# Recognising a LuxR-Type DNA-Binding Domain: A Minibinder Case Study

## The starting complex

The target is a LuxR-type helix-turn-helix domain from Alphaproteobacteria, a fold best known for binding DNA. The binder is a helical miniprotein of 81 residues. Every structure and effect described here is computed, not measured, and remains a plausible but untested prediction.

Target sequence: MECASTVRPPTHDESAGARIARLTPREREVLVGLVAGGTNTSIGQRLGISPRTVELHRAQVMNRMNASSLTELLQIALSAGMAQSASTARSKHPSG

Starting binder sequence: PSLREMALRYANEVLEEVKDLAGMDEDDFAELVPDVVDLVMRELGVGGLSEERRKKIRYKIIPIAYEILHERLEAARAAAQ

Here is the predicted structure of the unmutated complex.
């Protein structure tokens, strides 16, 4: 609660799935659009919000996911099992 | 004044014009955030900076402005119950 604690973000042992779970519904929808290759404009048209508002959600997604770039954000989303291209055939359990 | 102090001041000004904050839907609420961010950017006088530098500054302001406005939204909704 104090200004003196703004120096460093807390270090958390968080899974990517836990980070995704903390997103608001709109933030999650924007993340899905980004994974699909959407732009601020195309995502905004789909969601009925301005591109400025999409950029707001994008910045918030990056903050909540602890990502500093789109590439890093997408890597985190993939590690959580979110929207991969068509190759999900390897998700069988190894134990018999 | 810090980015947080400016964002707080402009969030207060923007919210004074909102007639029913507690009843505002999420998309309309989210549109308030760019308004606050634009006011902070205008006070900073960063029009002479490159678009890349302006974007970095904007990305620092966005979470601050959102947090302030979202706390006000939650308080307004709690008070309306």
């Amino acid at each position: 609660m104090e200004c003196a604690s703004t120096v460093r973000p807390p270090t958390h042992d968080e899974s990517a799935g836990a980070r995704i779970a903390r997103l608001t519904p709109r933030e999650r929808e924007v993340l899905v659009g980004l994974v699909a290759g959407g732009t601020n404009t195309s995502i905004g048209q789909r969601l009925g919000i301005s591109p400025r508002t999409v950029e707001l959600h994008r910045a918030q997604v990056m903050n909540r996911m602890n990502a500093s770039s789109l590439t890093e954000l997408l890597q985190i989303a993939l590690s959580a099992g979110m929207a991969q291209s068509a190759s999900t055939a390897r998700s069988k359990h190894p134990s018999g | 004044p810090s980015l947080r102090e400016m964002a707080l001041r402009y969030a207060n000004e923007v919210l004074e014009e909102v007639k029913d904050l507690a009843g505002m839907d999420e998309d309309d609420f989210a549109e308030l955030v760019p308004d606050v961010v634009d006011l902070v950017m205008r006070e900073l006088g960063v029009g002479g900076l490159s678009e890349e530098r302006r974007k970095k500054i904007r990305y620092k302001i966005i979470p601050i402005a959102y947090e302030i406005l979202h706390e006000r939204l939650e308080a307004a909704r709690a008070a309306a119950q």

Two binder helices meet the target, mostly along the helix that runs from Arg52 to Asn63 and the loop just before it. Binder helix 2 supplies acids: Asp27 forms a salt bridge with target Arg26 and packs against Ile49, Glu31 hydrogen-bonds to Ser50 and Thr53, and Asp35 and Asp38 both pair with Arg52. Between them, Val33 packs on Leu56, while Pro34 packs on Arg52 and hydrogen-bonds to it through its backbone. Binder helix 3 is greasier. Its Tyr59 lies against target Glu55, Ala59 and Met62, Ile62 against Leu56 and Ala59, and Tyr66 against Gln60.

Each variant below is compared with the template, the best design so far. A variant that surpasses the template replaces it, with all its mutations.

## The acidic side of helix 2

The first variant is Glu31Lys + Asp38Asn. In the template, Glu31 hydrogen-bonds to target Ser50 and Thr53, and Asp38 pairs with Arg52. Predicted affinity is lower, and the template stands. The model finds no dependable placement for either new side chain. A likely reason is charge: both mutations remove an acid close to a target arginine.

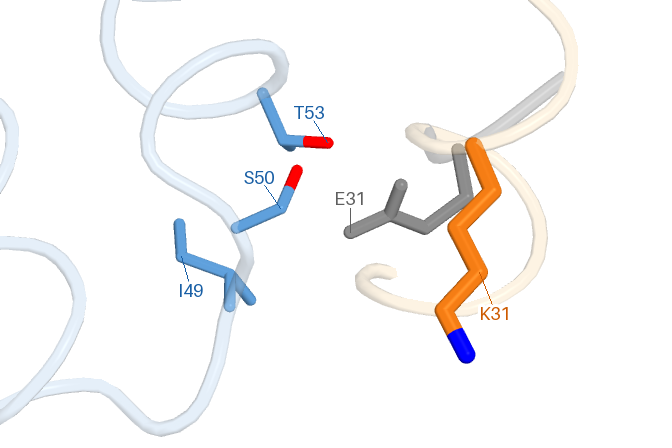
Glu31Lys beside target Ile49, Ser50 and Thr53, laid onto the template's pose; the old side chain is gray, the new one orange and the target's residues blue. Each close-up shows one of several predicted models, with close polar atoms joined by dashes; the description keeps to bonds found in a majority of the models.

Next comes Asp38Gln + Arg58Val. Asp38 holds its salt bridge with Arg52, while binder Arg58 only grazes target Glu55. The calculation disfavors the pair, so the template is kept. The new contacts cannot be read with confidence, but glutamine and valine are both uncharged, and neither can form a salt bridge.

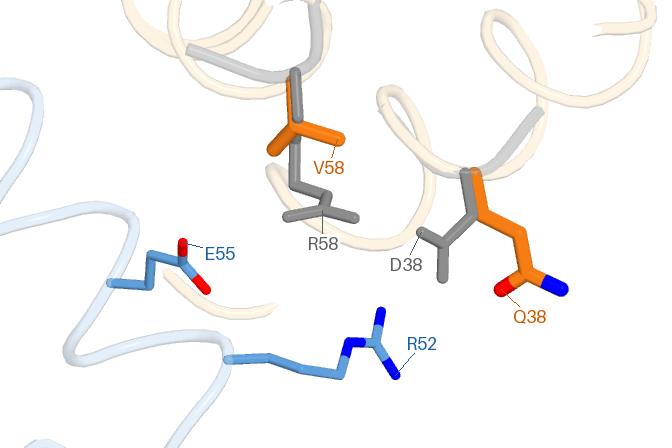
Asp38Gln and Arg58Val near target Arg52 and Glu55, laid onto the template's pose.

## Aromatic and acidic contacts across both helices

Tyr59Val + Pro63His changes helix 3. Tyr59 packs on target Glu55, Ala59 and Met62; Pro63 makes only slight contact with Gln60 and Asn63. The modelled interaction gets weaker, and the template is unchanged. Neither new residue settles into a trustworthy position. Valine's smaller, non-aromatic side chain probably covers less of the target than tyrosine's.

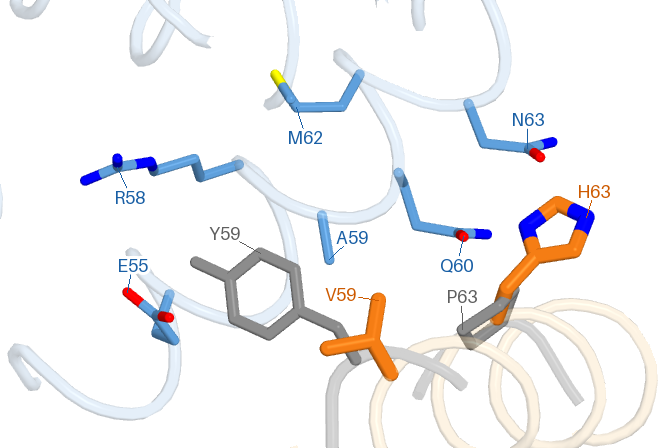
Tyr59Val and Pro63His with target Glu55, Arg58, Ala59, Gln60, Met62 and Asn63.

Glu31Pro + Asp35Pro returns to helix 2, replacing the hydrogen-bonding partner of Ser50 and Thr53 and one of the acids paired with Arg52. The double mutation is predicted to diminish binding, and it is not carried forward. No reliable contacts emerge for the prolines, whose side chains offer neither charge nor hydrogen bonds to replace those of the acids.

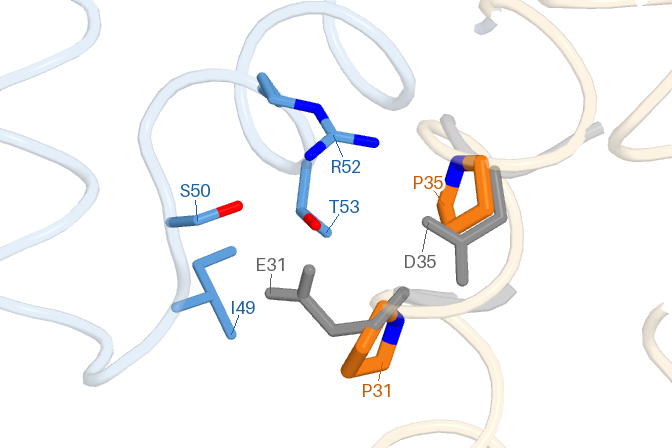
Glu31Pro and Asp35Pro near target Ile49, Ser50, Arg52 and Thr53, laid onto the template's pose.

In Lys55Tyr + Tyr66His, the first residue lightly touches target Glu55 and the second packs on Gln60. Predicted affinity drops, leaving the template in place. The model cannot say where the new rings rest. One possible cause is that histidine is smaller and more polar than tyrosine, and so a poorer packing partner.

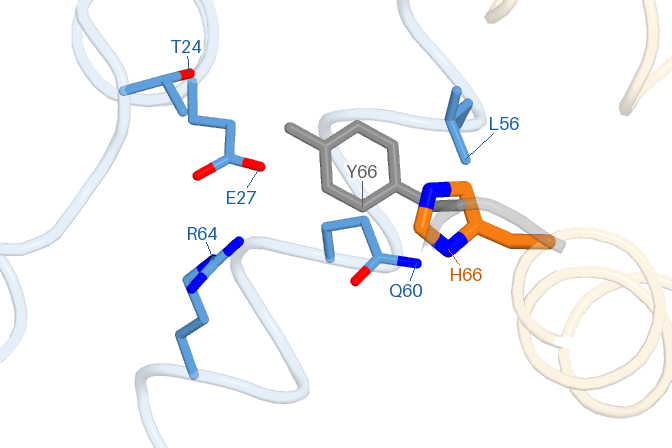
Tyr66His with target Thr24, Glu27, Leu56, Gln60 and Arg64.

Glu31Tyr + Pro63His combines the acid that hydrogen-bonds to Ser50 and Thr53 with the proline that brushes Gln60 and Asn63. This variant, too, is disfavored by the calculation, and the template remains. Its contacts are too uncertain to interpret, though tyrosine lacks the negative charge that glutamate brings to this arginine-containing surface.

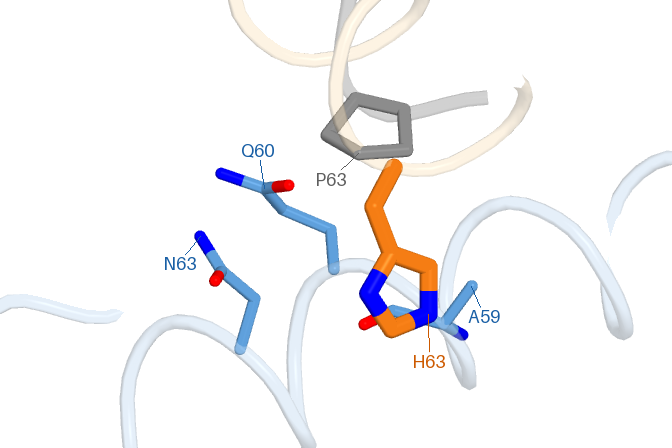
Pro63His beside target Ala59, Gln60 and Asn63.

Asp27Ser + Tyr59His touches both helices. Asp27 pairs with target Arg26 and packs on Ile49; Tyr59 covers Glu55, Ala59 and Met62. The modelled interaction weakens, and neither mutation is retained. The replacements have no well-defined partners. Serine cannot maintain a salt bridge with Arg26, which may account for part of the loss.

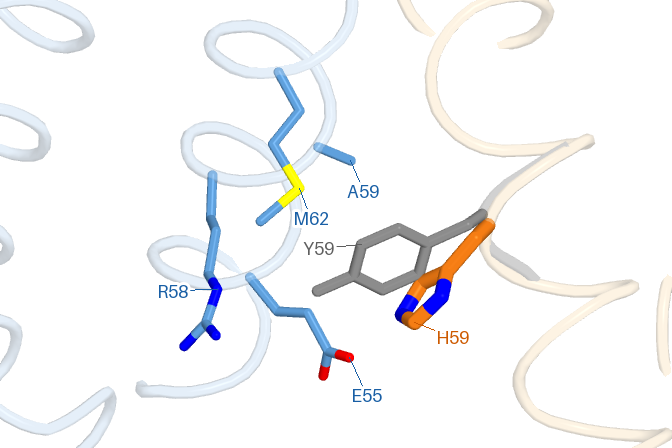
Tyr59His near target Glu55, Arg58, Ala59 and Met62, laid onto the template's pose.

Glu31Leu + Tyr66Trp replaces the same hydrogen-bonding glutamate and the tyrosine that packs on Gln60. Binding is predicted to diminish, so the template holds. The new side chains are not placed with confidence. Leucine's inability to hydrogen-bond through its side chain is a plausible cause, but the larger tryptophan ring may matter as well.

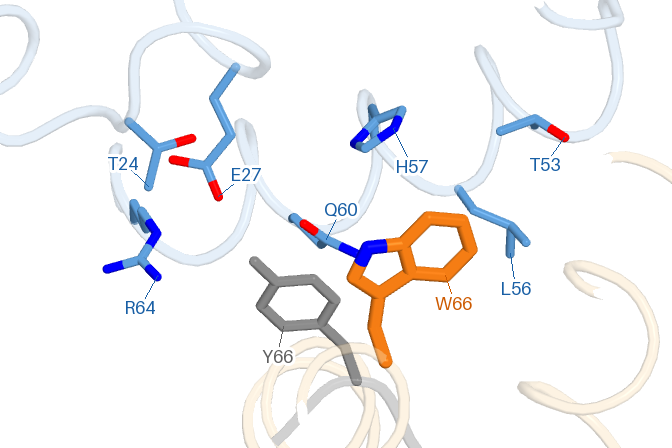
Tyr66Trp with target Thr24, Glu27, Thr53, Leu56, His57, Gln60 and Arg64.

Asp28Gly is a single mutation in helix 2, at a residue with no lasting contact to the target. Predicted affinity is nevertheless lower, and the template stays. Glycine's surroundings are unresolved, and the contacts do not explain the result. Glycine does tend to loosen helices, so the effect may arise within the binder itself.

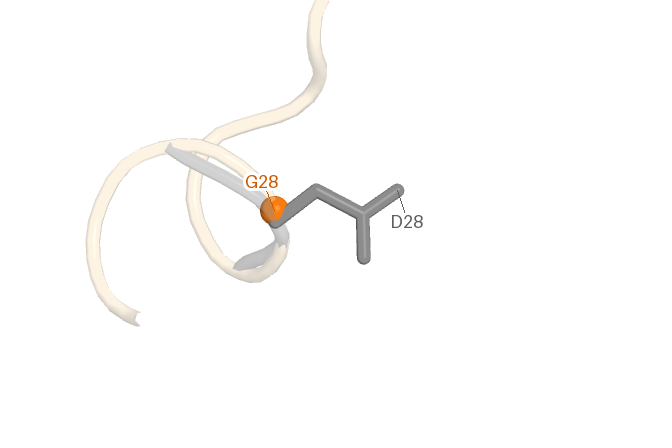
Asp28Gly, laid onto the template's pose, with no target residue close enough to be drawn.

Glu31Tyr + Tyr59Lys removes the glutamate facing Ser50 and Thr53 and the aromatic ring over Glu55, Ala59 and Met62. The calculation rates the variant below the template, which is kept. It offers no dependable view of the new contacts. Lysine has no aromatic ring, so packing on helix 3 probably suffers.

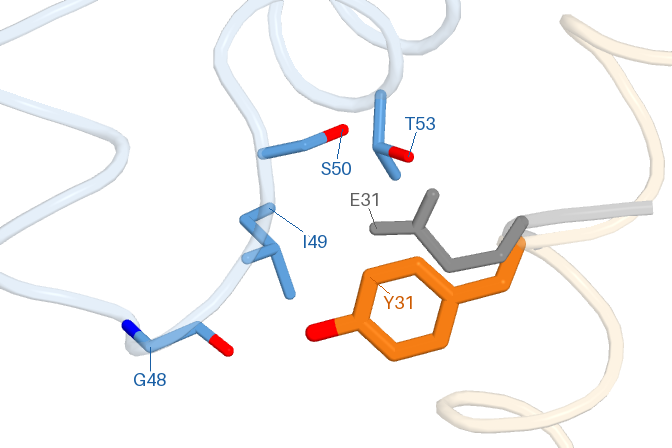
Glu31Tyr near target Gly48, Ile49, Ser50 and Thr53, laid onto the template's pose.

## Helix 3 around target Glu55

Arg58Lys + Ala65Ser pairs a residue that merely grazes target Glu55 with one that has no steady contact. The variant is favored by the calculation and becomes the new template, carrying both mutations. Lys58 now forms a salt bridge with Glu55, while Ser65 still touches nothing steadily and the backbone hydrogen bond from Pro34 to Arg52 disappears. The new charge pairing is a likely source of the gain, although the share due to Ala65Ser is unknown.

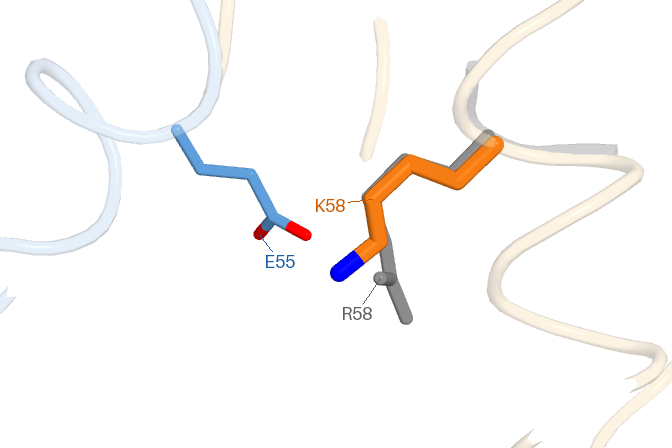
Arg58Lys beside target Glu55.

Tyr66Asn is tested alone. In the new template, Tyr66 packs on both Leu56 and Gln60. Predicted affinity falls sharply, and the mutation is dropped. The asparagine has no clear resting place in the model. It is small, polar and non-aromatic, so it probably cannot replace tyrosine's cover over Leu56.

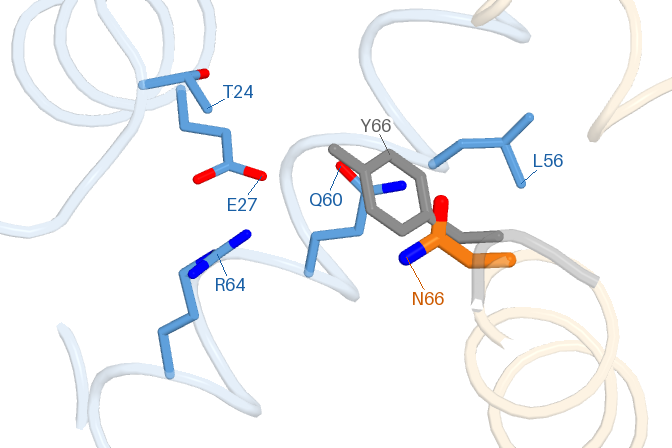
Tyr66Asn with target Thr24, Glu27, Leu56, Gln60 and Arg64.

Glu31Asp + Tyr59Phe makes two conservative changes. Glu31 still hydrogen-bonds to Ser50 and Thr53, and Tyr59 packs on Glu55 and Ala59. The modelled interaction becomes much weaker, and the template is retained. With the new contacts unresolved, the cause stays open: aspartate is shorter than glutamate, and phenylalanine lacks tyrosine's hydroxyl.

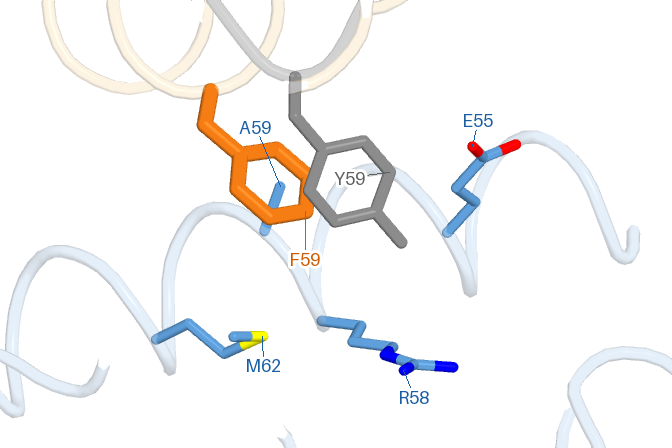
Tyr59Phe near target Glu55, Arg58, Ala59 and Met62.

## The centre and leading end of helix 2

Pro34Phe alters the middle of helix 2, where proline packs on target Arg52 and Leu56. This single mutation is predicted to boost binding strongly, and it defines the next template. Phe34 packs on Arg52, Glu55 and Leu56, probably because its larger aromatic side chain covers more surface. The whole pose also shifts. Binder Glu26 gains a salt bridge with Arg26, a hydrogen bond to His57 and packing on Thr53, while Asp27 loses its salt bridge with Arg26 and Glu31 its hydrogen bonds to Ser50 and Thr53.

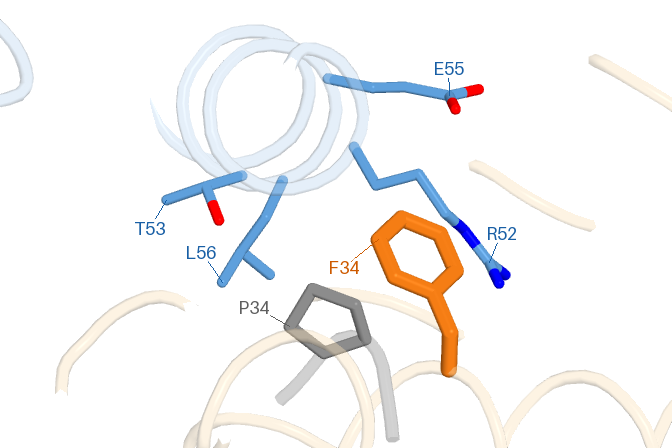
Pro34Phe with target Arg52, Thr53, Glu55 and Leu56.

Glu26Ala tests that newly engaged glutamate, which now contacts Arg26, Thr53 and His57. Predicted affinity is far lower, and Glu26 is kept. No convincing arrangement appears around the alanine, which has neither the charge to pair with Arg26 nor a side chain able to hydrogen-bond to His57.

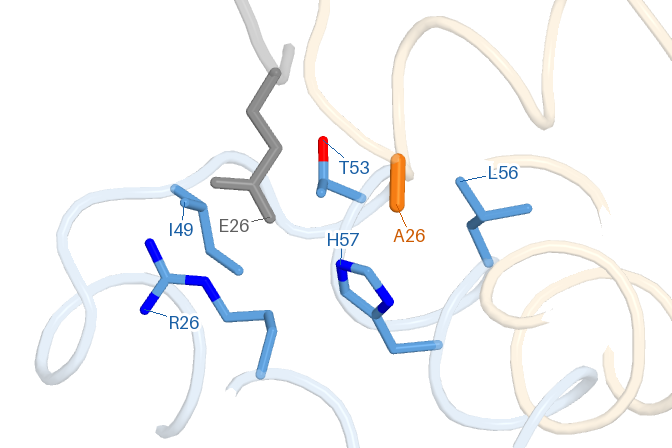
Glu26Ala near target Arg26, Ile49, Thr53, Leu56 and His57, laid onto the template's pose.

Glu31Asp + Leu39Pro revisits position 31 in the shifted pose, where Glu31 has only marginal contact with Arg52. Leu39 has no steady target contact. The calculation favors the variant, and both mutations enter the template. Asp31 now forms a salt bridge with Arg52, and Tyr59 also packs on target Arg58. The added charge pairing may explain the improvement, but the role of Leu39Pro cannot be separated from it.

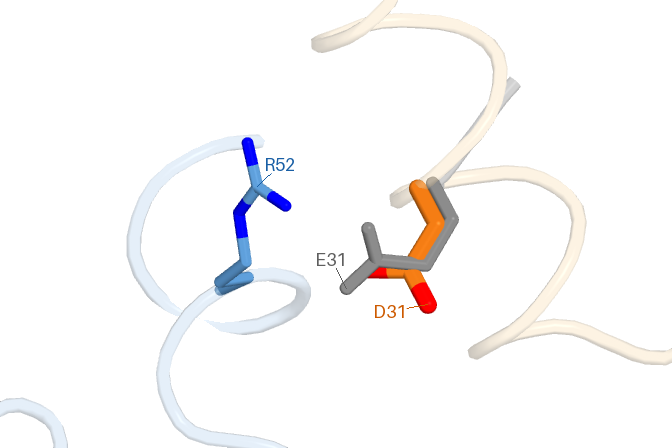
Glu31Asp beside target Arg52.

Asp31Asn + Phe34Ile challenges two residues of this template: the aspartate paired with Arg52 and the phenylalanine packed on Arg52, Glu55 and Leu56. The modelled interaction weakens greatly, and the template is unchanged. Asn31 only skims Arg52, Ile34 keeps its packing on Arg52 alone, and Asp38 loses its salt bridge with that arginine. Lost charge and lost aromatic surface both fit the result, in unknown proportions.

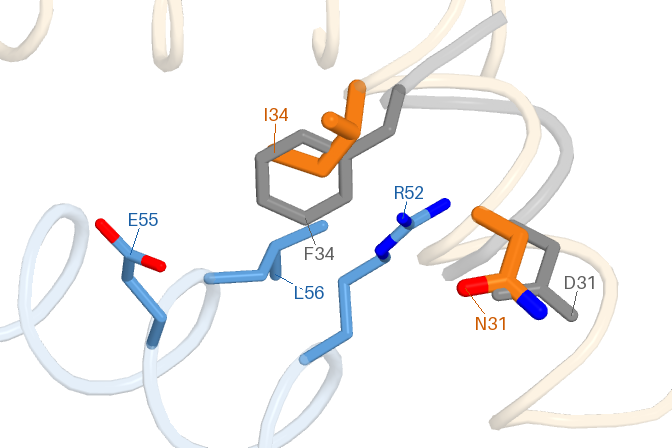
Asp31Asn and Phe34Ile with target Arg52, Glu55 and Leu56.

The best design overall is therefore the variant that added Glu31Asp + Leu39Pro, which also carries Arg58Lys, Ala65Ser and Pro34Phe. Its predicted affinity is far higher than that of the starting design.

Final binder sequence: PSLREMALRYANEVLEEVKDLAGMDEDDFADLVFDVVDPVMRELGVGGLSEERRKKIKYKIIPISYEILHERLEAARAAAQ

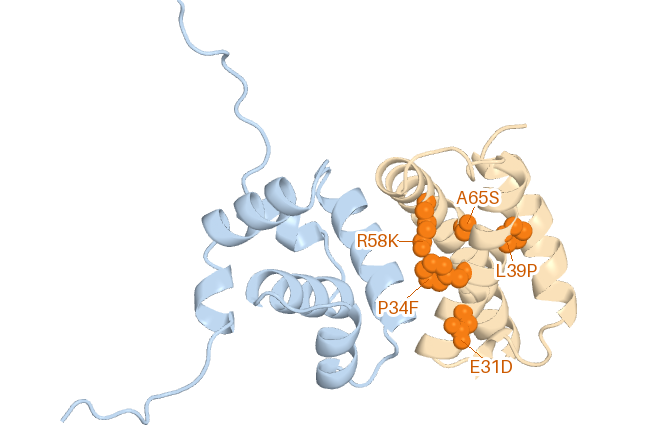
The whole final complex, with the target pale blue, the binder pale orange and the side chains that differ from the start shown as orange spheres.

## What this target wants from a binder

The predictions favor an acidic helix 2 facing the target's arginines. Glu26 serves Arg26 and His57, and its importance is supported by a mutation made alone. Asp31 and Asp38 serve Arg52, though every test of them came with a second change. At position 31 the best acid seems to depend on the pose: aspartate appears in a losing pair before the shift and a winning pair after it. Asp27, which ends up hydrogen-bonded to Ser50 and Thr53, is also worth keeping, if less certainly.

Position 34 favors a large aromatic side chain over Arg52, Glu55 and Leu56. Position 66 favors tyrosine over Leu56 and Gln60; asparagine alone is strongly disfavored there, while histidine and tryptophan were tried only in pairs. Tyrosine also looks best at position 59, against Glu55, Arg58, Ala59 and Met62, again judging only from paired changes. Lysine at position 58 suits Glu55.

The predictions advise against neutralising or reversing the acids near Arg26 and Arg52, and against trimming the aromatic residues. They also advise against glycine at position 28, even though no contact explains why. One feature left to examine is Lys55, whose positive charge sits close to target Arg58 in the final model.